# Substitutions in a minibinder against a phage tail assembly chaperone

The target was a phage tail assembly chaperone from Methylocystaceae.

Target sequence: MKLSAIKIDAAKLEEGAWVGDIPELEGVRFKVRGIGNTDYRRLQNKLILAVPRKNRRNGLSVEDQTRIESRCIIDTILLDWDGIEGDDGNPLAFSKEAATDLIADPDFVALRGGILYAASIVAEENGDDEEAVEGNSETASAGT

Starting binder: SRRARVEEIARRLAAARSLAEQARIIRSAFPGISEFDLFDLQTGGRPRVYRLLERLLARQRRRRR

In silico complex, binder last:
């Protein structure tokens, strides 16, 4: 793999890219950072650990999952959208406030899913294997 | 095969009726899995879940399990 390909992957992961043709969301495009970006991982870990351990034993509740993932999407993944319309047929302009209200709502599971799908596409197209690919430097010391 | 195992686990997760059942499926397949990987498997989109399962199964083979 050429060094330039590696460098480009990191830049696109951090700067984001537009992704369209999202299943179940015809005509919608999201501008998203790759789901493997460092800020996403750090915030997600922090928010998961903030939940009391007894409430994490069998996986987090739907409410906690929604809250945490919505916060991570807003803060570290979603940059813009296009093609979302209000009930009046007018375009819904992107804003962090509008995104927060819609993404956090449990009734809009398809929206969160679509954004995460888009972020996964950005990670795949840029060759990002967020945790497994760098294992040589971490696992080489194991020497086993 | 690893691909067949990934599809089996993913199918069981999609069919699970509760988060507790999902966690049991995941912990049975990956003893000692981190809470962060568990969260990603329960909330991730299909492409990410498949990639995570592949990585976790590959890690098990390197540990001779």
């Amino acid at each position: 793999m050429k060094l330039s390909a590696i460098k480009i992957d990191a830049a696109k992961l951090e700067e984001g890219a537009w992704v369209g043709d999202i299943p179940e969301l015809e005509g919608v495009r999201f501008k998203v950072r790759g789901i493997g970006n460092t800020d996403y991982r750090r915030l997600q870990n922090k928010l998961i650990l903030a939940v009391p351990r007894k409430n994490r034993r069998n996986g987090l509740s739907v409410e906690d999952q929604t809250r945490i993932e919505s916060r991570c999407i807003i803060d570290t993944i979603l940059l813009d959208w296009d093609g979302i319309e209000g009930d009046d047929g007018n375009p819904l302009a992107f804003s962090k406030e509008a995104a927060t209200d819609l993404i956090a709502d449990p009734d809009f599971v398809a929206l969160r899913g679509g954004i995460l799908y888009a972020a996964s596409i950005v990670a795949e197209e840029n060759g990002d294997d967020e945790e497994a690919v760098e294992g040589n430097s971490e696992t080489a010391s194991a020497g086993t | 095969s690893r691909r067949a195992r990934v599809e089996e686990i993913a199918r069981r997760l999609a069919a699970a009726r509760s988060l507790a059942e999902q966690a049991r499926i995941i912990r049975s397949a990956f003893p000692g899995i981190s809470e962060f990987d568990l969260f990603d498997l329960q909330t991730g989109g299909r492409p990410r879940v498949y990639r995570l399962l592949e990585r976790l199964l590959a890690r098990q083979r390197r540990r001779r399990r």

All structures and substitution effects here were computed predictions, not measurements.

## Helix 2 and the neighboring contacts

The first design combined L19→M, R27→A and R55→Y. Binder L19 had rested against target S61, V62 and Q65, R27 had hydrogen-bonded to the backbone of target R57, and R55 had formed a salt bridge with target E131. It scored below the starting binder, which remained the incumbent. No reliable pose emerged to show which substitution mattered.

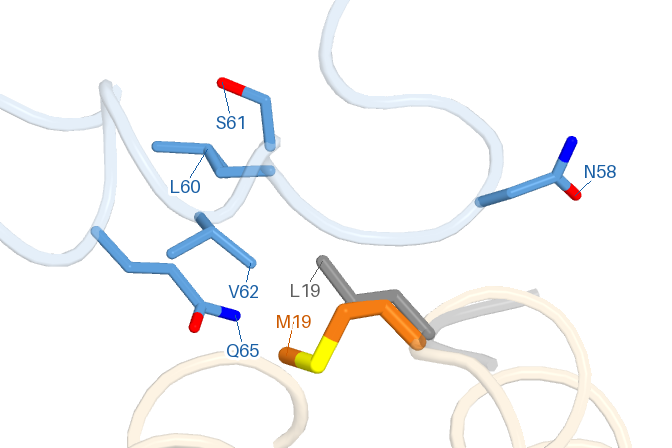
L19→M overlaid on the earlier pose near target S61, V62 and Q65, with the old side chain gray, the new one orange and target residues blue. Here and below, any dashes link polar atoms that lie close in one sampled model; a bond that most other predictions lack is treated as absent in the text.

Next, R55→Y was paired with A23→K, at an alanine that had touched target N58. This was predicted to destabilize the complex, and the binder's placement was uncertain. Tyrosine cannot keep the salt bridge, a possible cost in both designs, though it was never tested alone.

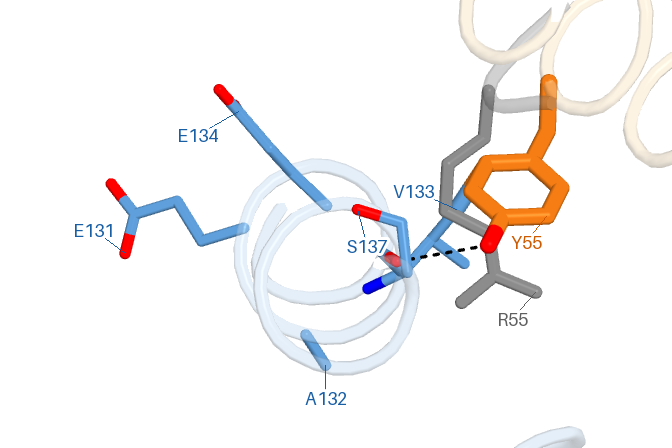
R55→Y near target E131, V133 and E134.

A23→R changed the same alanine, alongside F39→E. The binder's F39 ring had nestled among target Q44, I48, L60, Q65, I68 and E69. The pair was inferior by the score and gave no dependable structure. Burying a carboxylate among hydrophobic side chains and beside target E69 was a plausible liability.

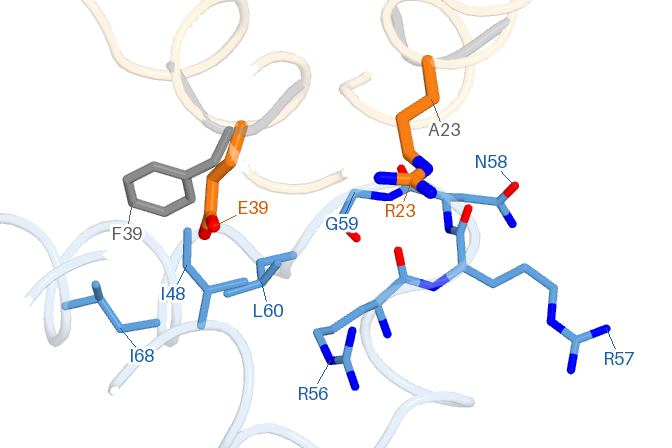
F39→E and A23→R overlaid on the earlier pose, with target I48, N58, L60 and I68.

F36→S replaced a ring lying against target N45, I48 and L49, while R55→K changed the partner of target E131. The design scored below the incumbent and could not be placed with confidence. Since lysine kept the charge, the lost aromatic packing seemed the likelier cause.

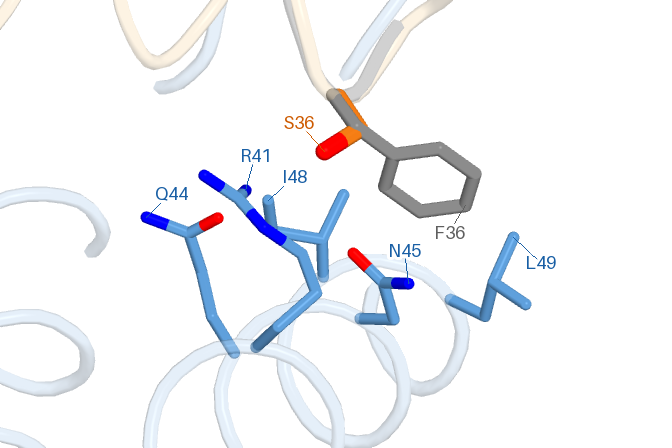
F36→S overlaid on the earlier pose beside target N45, I48 and L49.

## Around the loop between helices 3 and 4

T43→S came with A58→R. Binder T43 had leaned on target Q65, whereas A58 had no lasting contact. This design scored far above the starting binder and became the incumbent. The pose shifted, and S43 kept the Q65 contact while adding a hydrogen bond to target E69. Binder R27 and Q42 gained hydrogen bonds to target N58, although binder D40 now sat near the like-charged target E69. Removing threonine's methyl may have let the loop settle more favorably, but neither substitution was isolated.

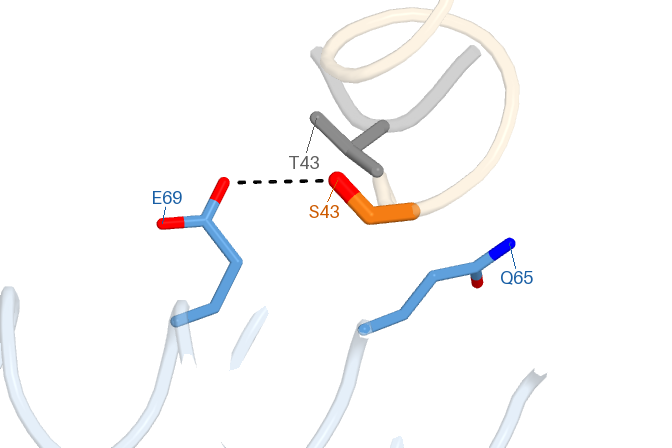
T43→S beside target Q65 and E69.

On that background came G45→N, L56→N and R58→N. Of these binder residues, only G45 had reached the target, grazing G113. The score was essentially unchanged, so the incumbent stayed. Binder N45 lay against target G113 and Y117, but the shifted pose both gained and lost helix 2 contacts, perhaps an even trade.

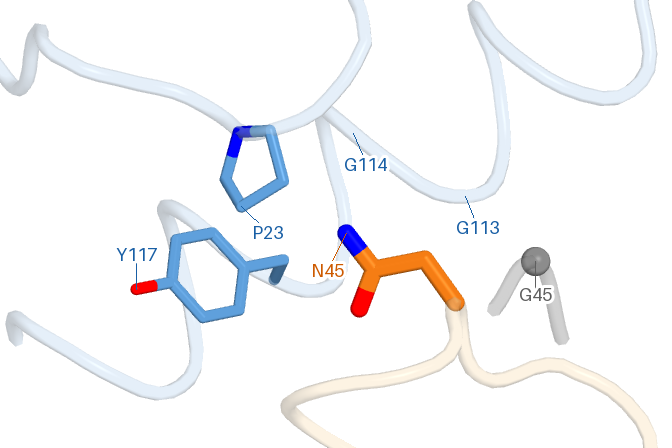
G45→N near target G113 and Y117.

Another design joined L19→E, L38→I and R58→N. Binder L19 had brushed target residues 58–61 and Q65, L38 had skimmed target N58 and G59, and R58 had no steady partner. The combination was predicted to destabilize the complex greatly, leaving no trustworthy pose. Charge at position 19 or a β-branched residue in helix 3 could have been responsible.

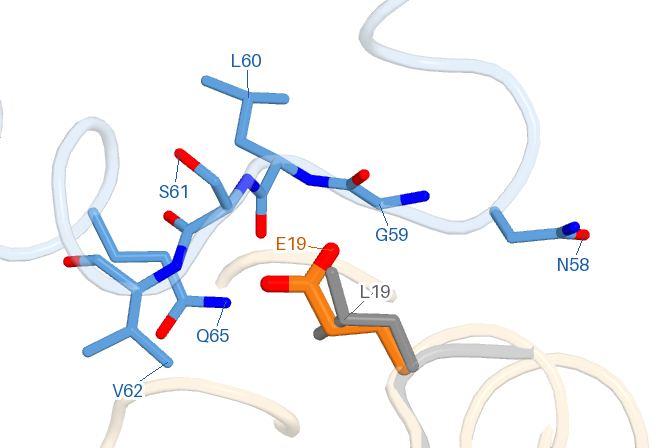
L19→E overlaid on the earlier pose near target L60, S61 and Q65.

E8→D, F36→G and S43→A altered, respectively, a residue without steady contacts, the ring against target I48 and L49, and the hydroxyl bonded to target E69. By the score, this was far inferior. Its geometry was unresolved, but it lacked both ring and hydroxyl, and glycine may also have loosened helix 3.

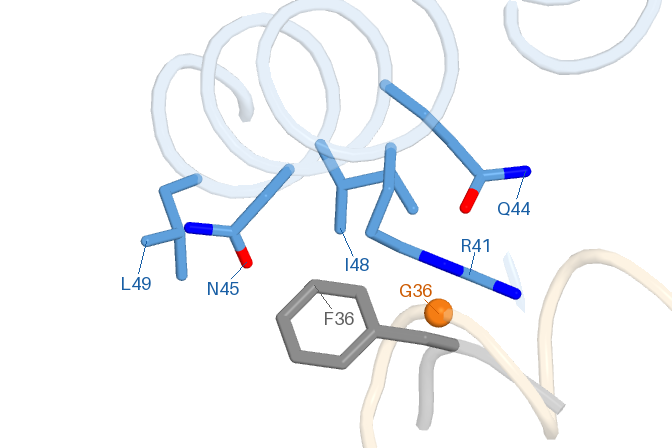
F36→G beside target N45, I48 and L49.

## The faces of helices 3 and 4

R48→F and R55→K both fell in helix 4, where R48 had lain against target L116 and Y117, and R55 now only grazed target V133 and N136. Together they were predicted to stabilize the complex, and both were carried forward. F48 fitted against target I35, L116 and S120, while K55 made no steady contact. An aromatic ring probably suited this largely hydrophobic patch better than a charged group.

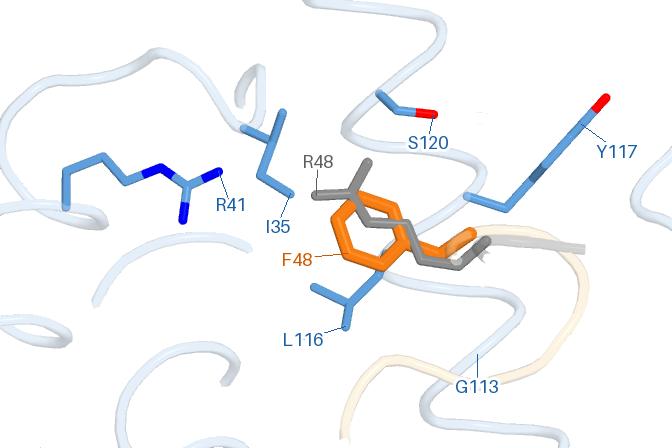
R48→F among target I35, L116, Y117 and S120.

F36→G was then combined with D40→N. Binder F36 had still covered target N45, I48 and L49, while D40 had formed a salt bridge with target R41 and a hydrogen bond with Q44, close to E69. The result scored far below the incumbent. Binder N40 hydrogen-bonded to target Y40 and Q44, but G36 hardly reached Q44 and I48, suggesting that the missing ring was costly.

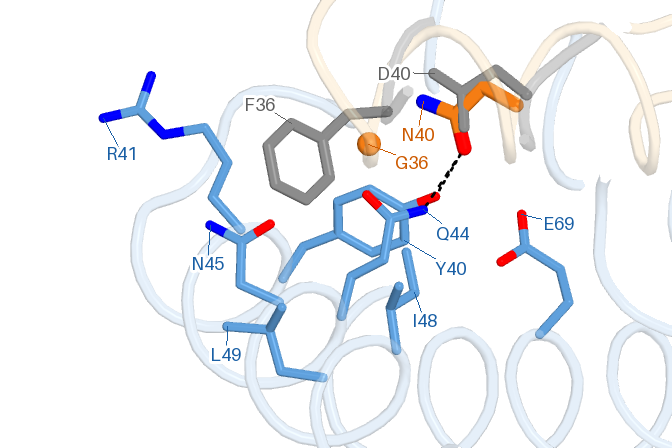
D40→N and F36→G with target Y40, R41, Q44 and I48.

The same two substitutions were tried with R46→K, at an arginine that had paired with target E24. This design was also far inferior by the score. G36 and N40 behaved as before, K46 lost the salt bridge, and binder K55 approached the positively charged target R41. Apparently nothing made up for the ring.

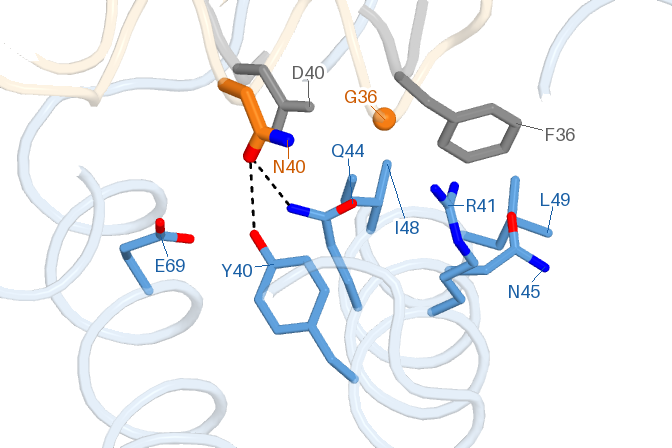
D40→N and F36→G near target Y40, Q44, I48 and L49.

F39→T and K55→W changed the ring enclosed by target I48, L60 and I68, and a lysine with no regular contact. A large destabilization was predicted, with no credible pose. Threonine was probably too small to fill the pocket, though the tryptophan may have contributed.

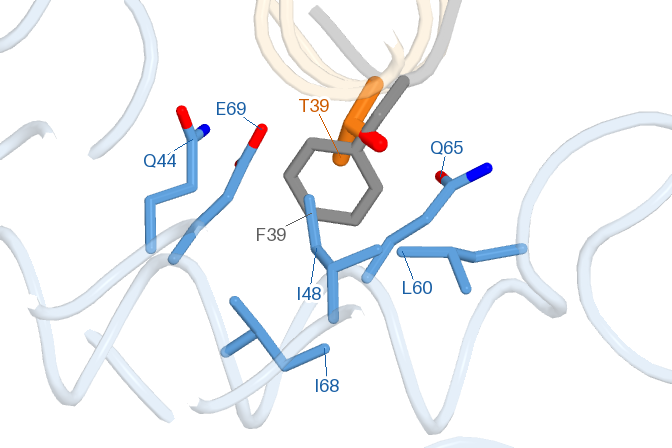
F39→T among target I48, L60 and I68.

G45→S and P47→L flanked the start of helix 4. Binder G45 had skimmed target G113, and P47 had sat against target P23, G113 and Y117. The pair scored far below the incumbent. S45 touched G113 and L47 kept P23 and Y117, but binder Q42 lost its hydrogen bond to target N58, and S43 its packing against target Q65. Glycine and proline may have been maintaining the shape of this turn.

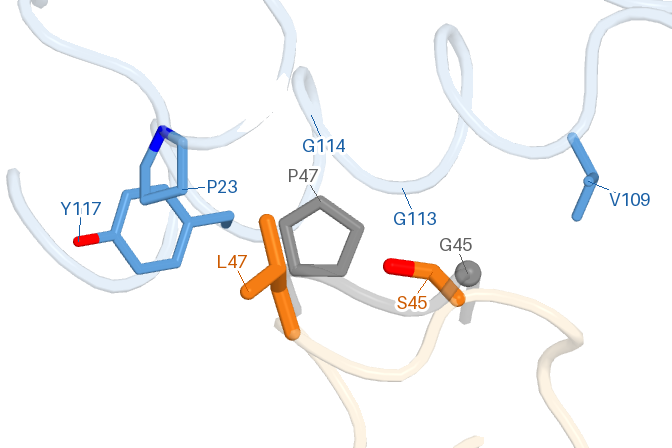
P47→L and G45→S near target P23, G113 and Y117.

D40→N next appeared with L41→A and R61→A. Binder D40 had sat by target R41, Q44 and E69, while the other two had no persistent contacts. The design was superior by the score and became the incumbent. N40 hydrogen-bonded to target Y40 and Q44 and rested against Y40. In the shifted pose, binder F36 also reached Y40 and L19 settled onto target V62 and Q65, although several contacts with target residues 56–58 disappeared. Relieving repulsion from target E69 may have outweighed the lost salt bridge to R41, though the alanines could share the credit. The result also pointed to F36→G as the main problem in the earlier N40 designs.

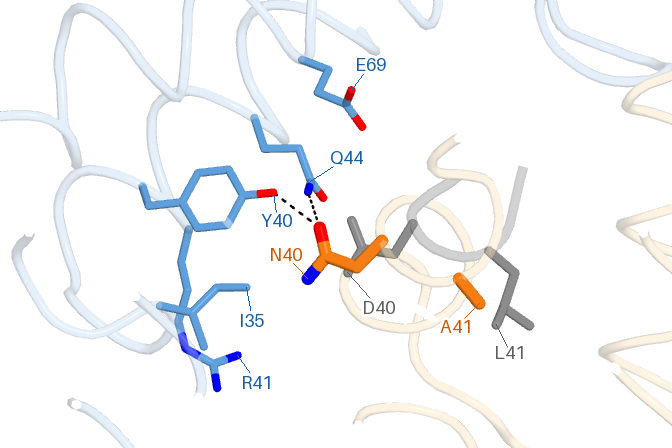
D40→N and L41→A with target Y40, R41, Q44 and E69.

## The helix 4 tail and the central contacts

G45→R and R62→H replaced a glycine lightly touching target V109 and G113, and an arginine paired with target D129. They were predicted to destabilize the complex severely. With no reliable pose, crowding at the turn and loss of the salt bridge both remained possible explanations.

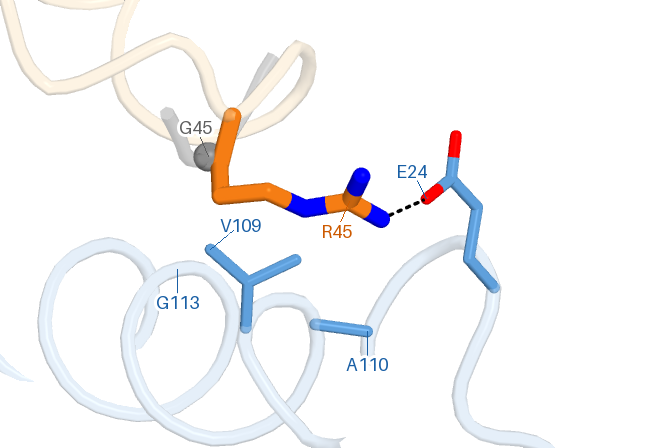
G45→R near target V109 and G113.

F36→Y came with R59→A and R63→Q. Binder F36 had been lying against target Y40, R41 and Q44, R59 had formed a salt bridge with target D129, and R63 had no steady partner. This scored far below the incumbent, and its placement was unclear. The added hydroxyl may have fitted poorly, or the tail may have needed its positive charge.

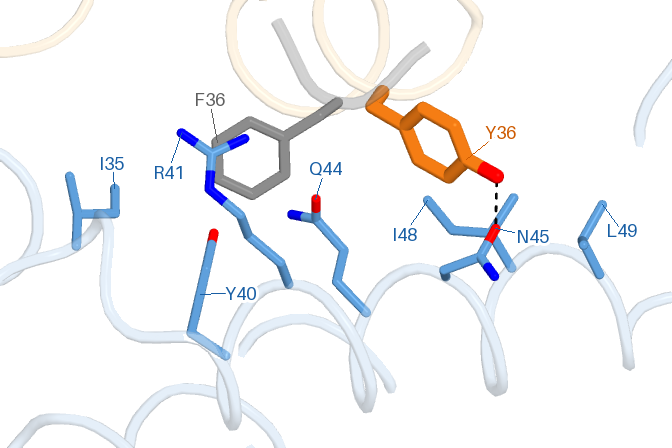
F36→Y beside target Y40, R41 and Q44.

L19→F and E35→S changed a leucine against target L60, V62 and Q65, and a glutamate just reaching target Q44. The design scored about level with the incumbent and was not kept. The pose shifted and F19 added target S61 to its contacts, while S35 remained marginal. The site seemed to accept a larger hydrophobic group without rewarding it.

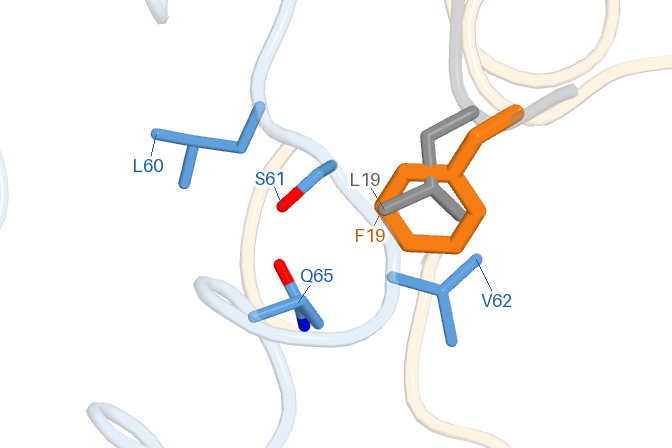
L19→F against target L60, S61, V62 and Q65.

F39→M and R62→Y replaced the ring in the target's I48, L60 and I68 pocket and a partner of target D129. The combination was far inferior by the score. In a shifted pose, M39 kept most pocket contacts but lost target L60 and the backbone hydrogen bond to Q65, while Y62 had no steady contact. Looser pocket filling, the missing salt bridge or both could explain the drop.

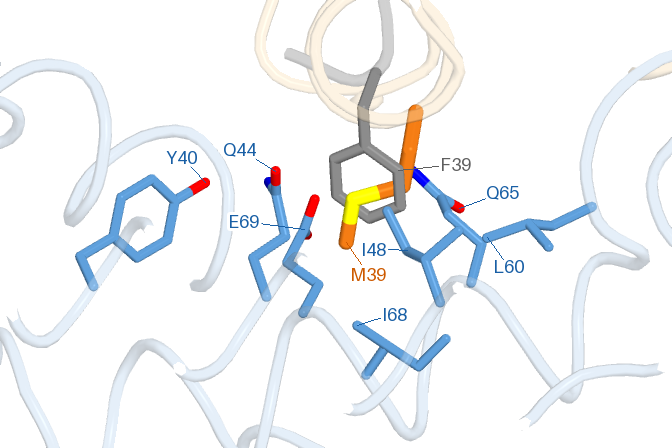
F39→M among target I48, L60, Q65 and I68.

## The whole interface

The best design overall carried D40→N, L41→A, T43→S, R48→F, R55→K, A58→R and R61→A. It scored far above the starting binder, and its interface was predicted with confidence.

Final binder: SRRARVEEIARRLAAARSLAEQARIIRSAFPGISEFDLFNAQSGGRPFVYRLLEKLLRRQARRRR

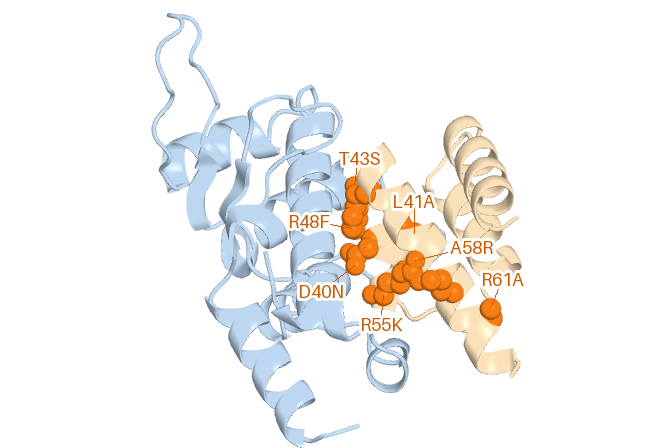
The final complex, with the target pale blue, the binder pale orange and side chains that differ from the start as orange spheres.

The predictions favored three phenylalanines on the binder: F39 in the pocket lined by target I48, L60 and I68, F36 against target Y40, R41 and Q44, and F48 on target I35, L116 and Y117. Around them, they favored small, neutral hydrogen-bonding groups, with N40 facing target Y40 and Q44, and S43 facing target E69. Binder position 19 accepted leucine or phenylalanine. The best model also kept G45 and P47 at the turn, and positive charge along helix 4, where R51 paired with target E124, and R59 and R62 with target D129.

Designs scored lower when they replaced binder F36 or F39, put an acid at position 19, changed the turn's glycine and proline together, or removed the arginines facing target D129. Because every design carried several substitutions, these preferences for individual positions remained inferences.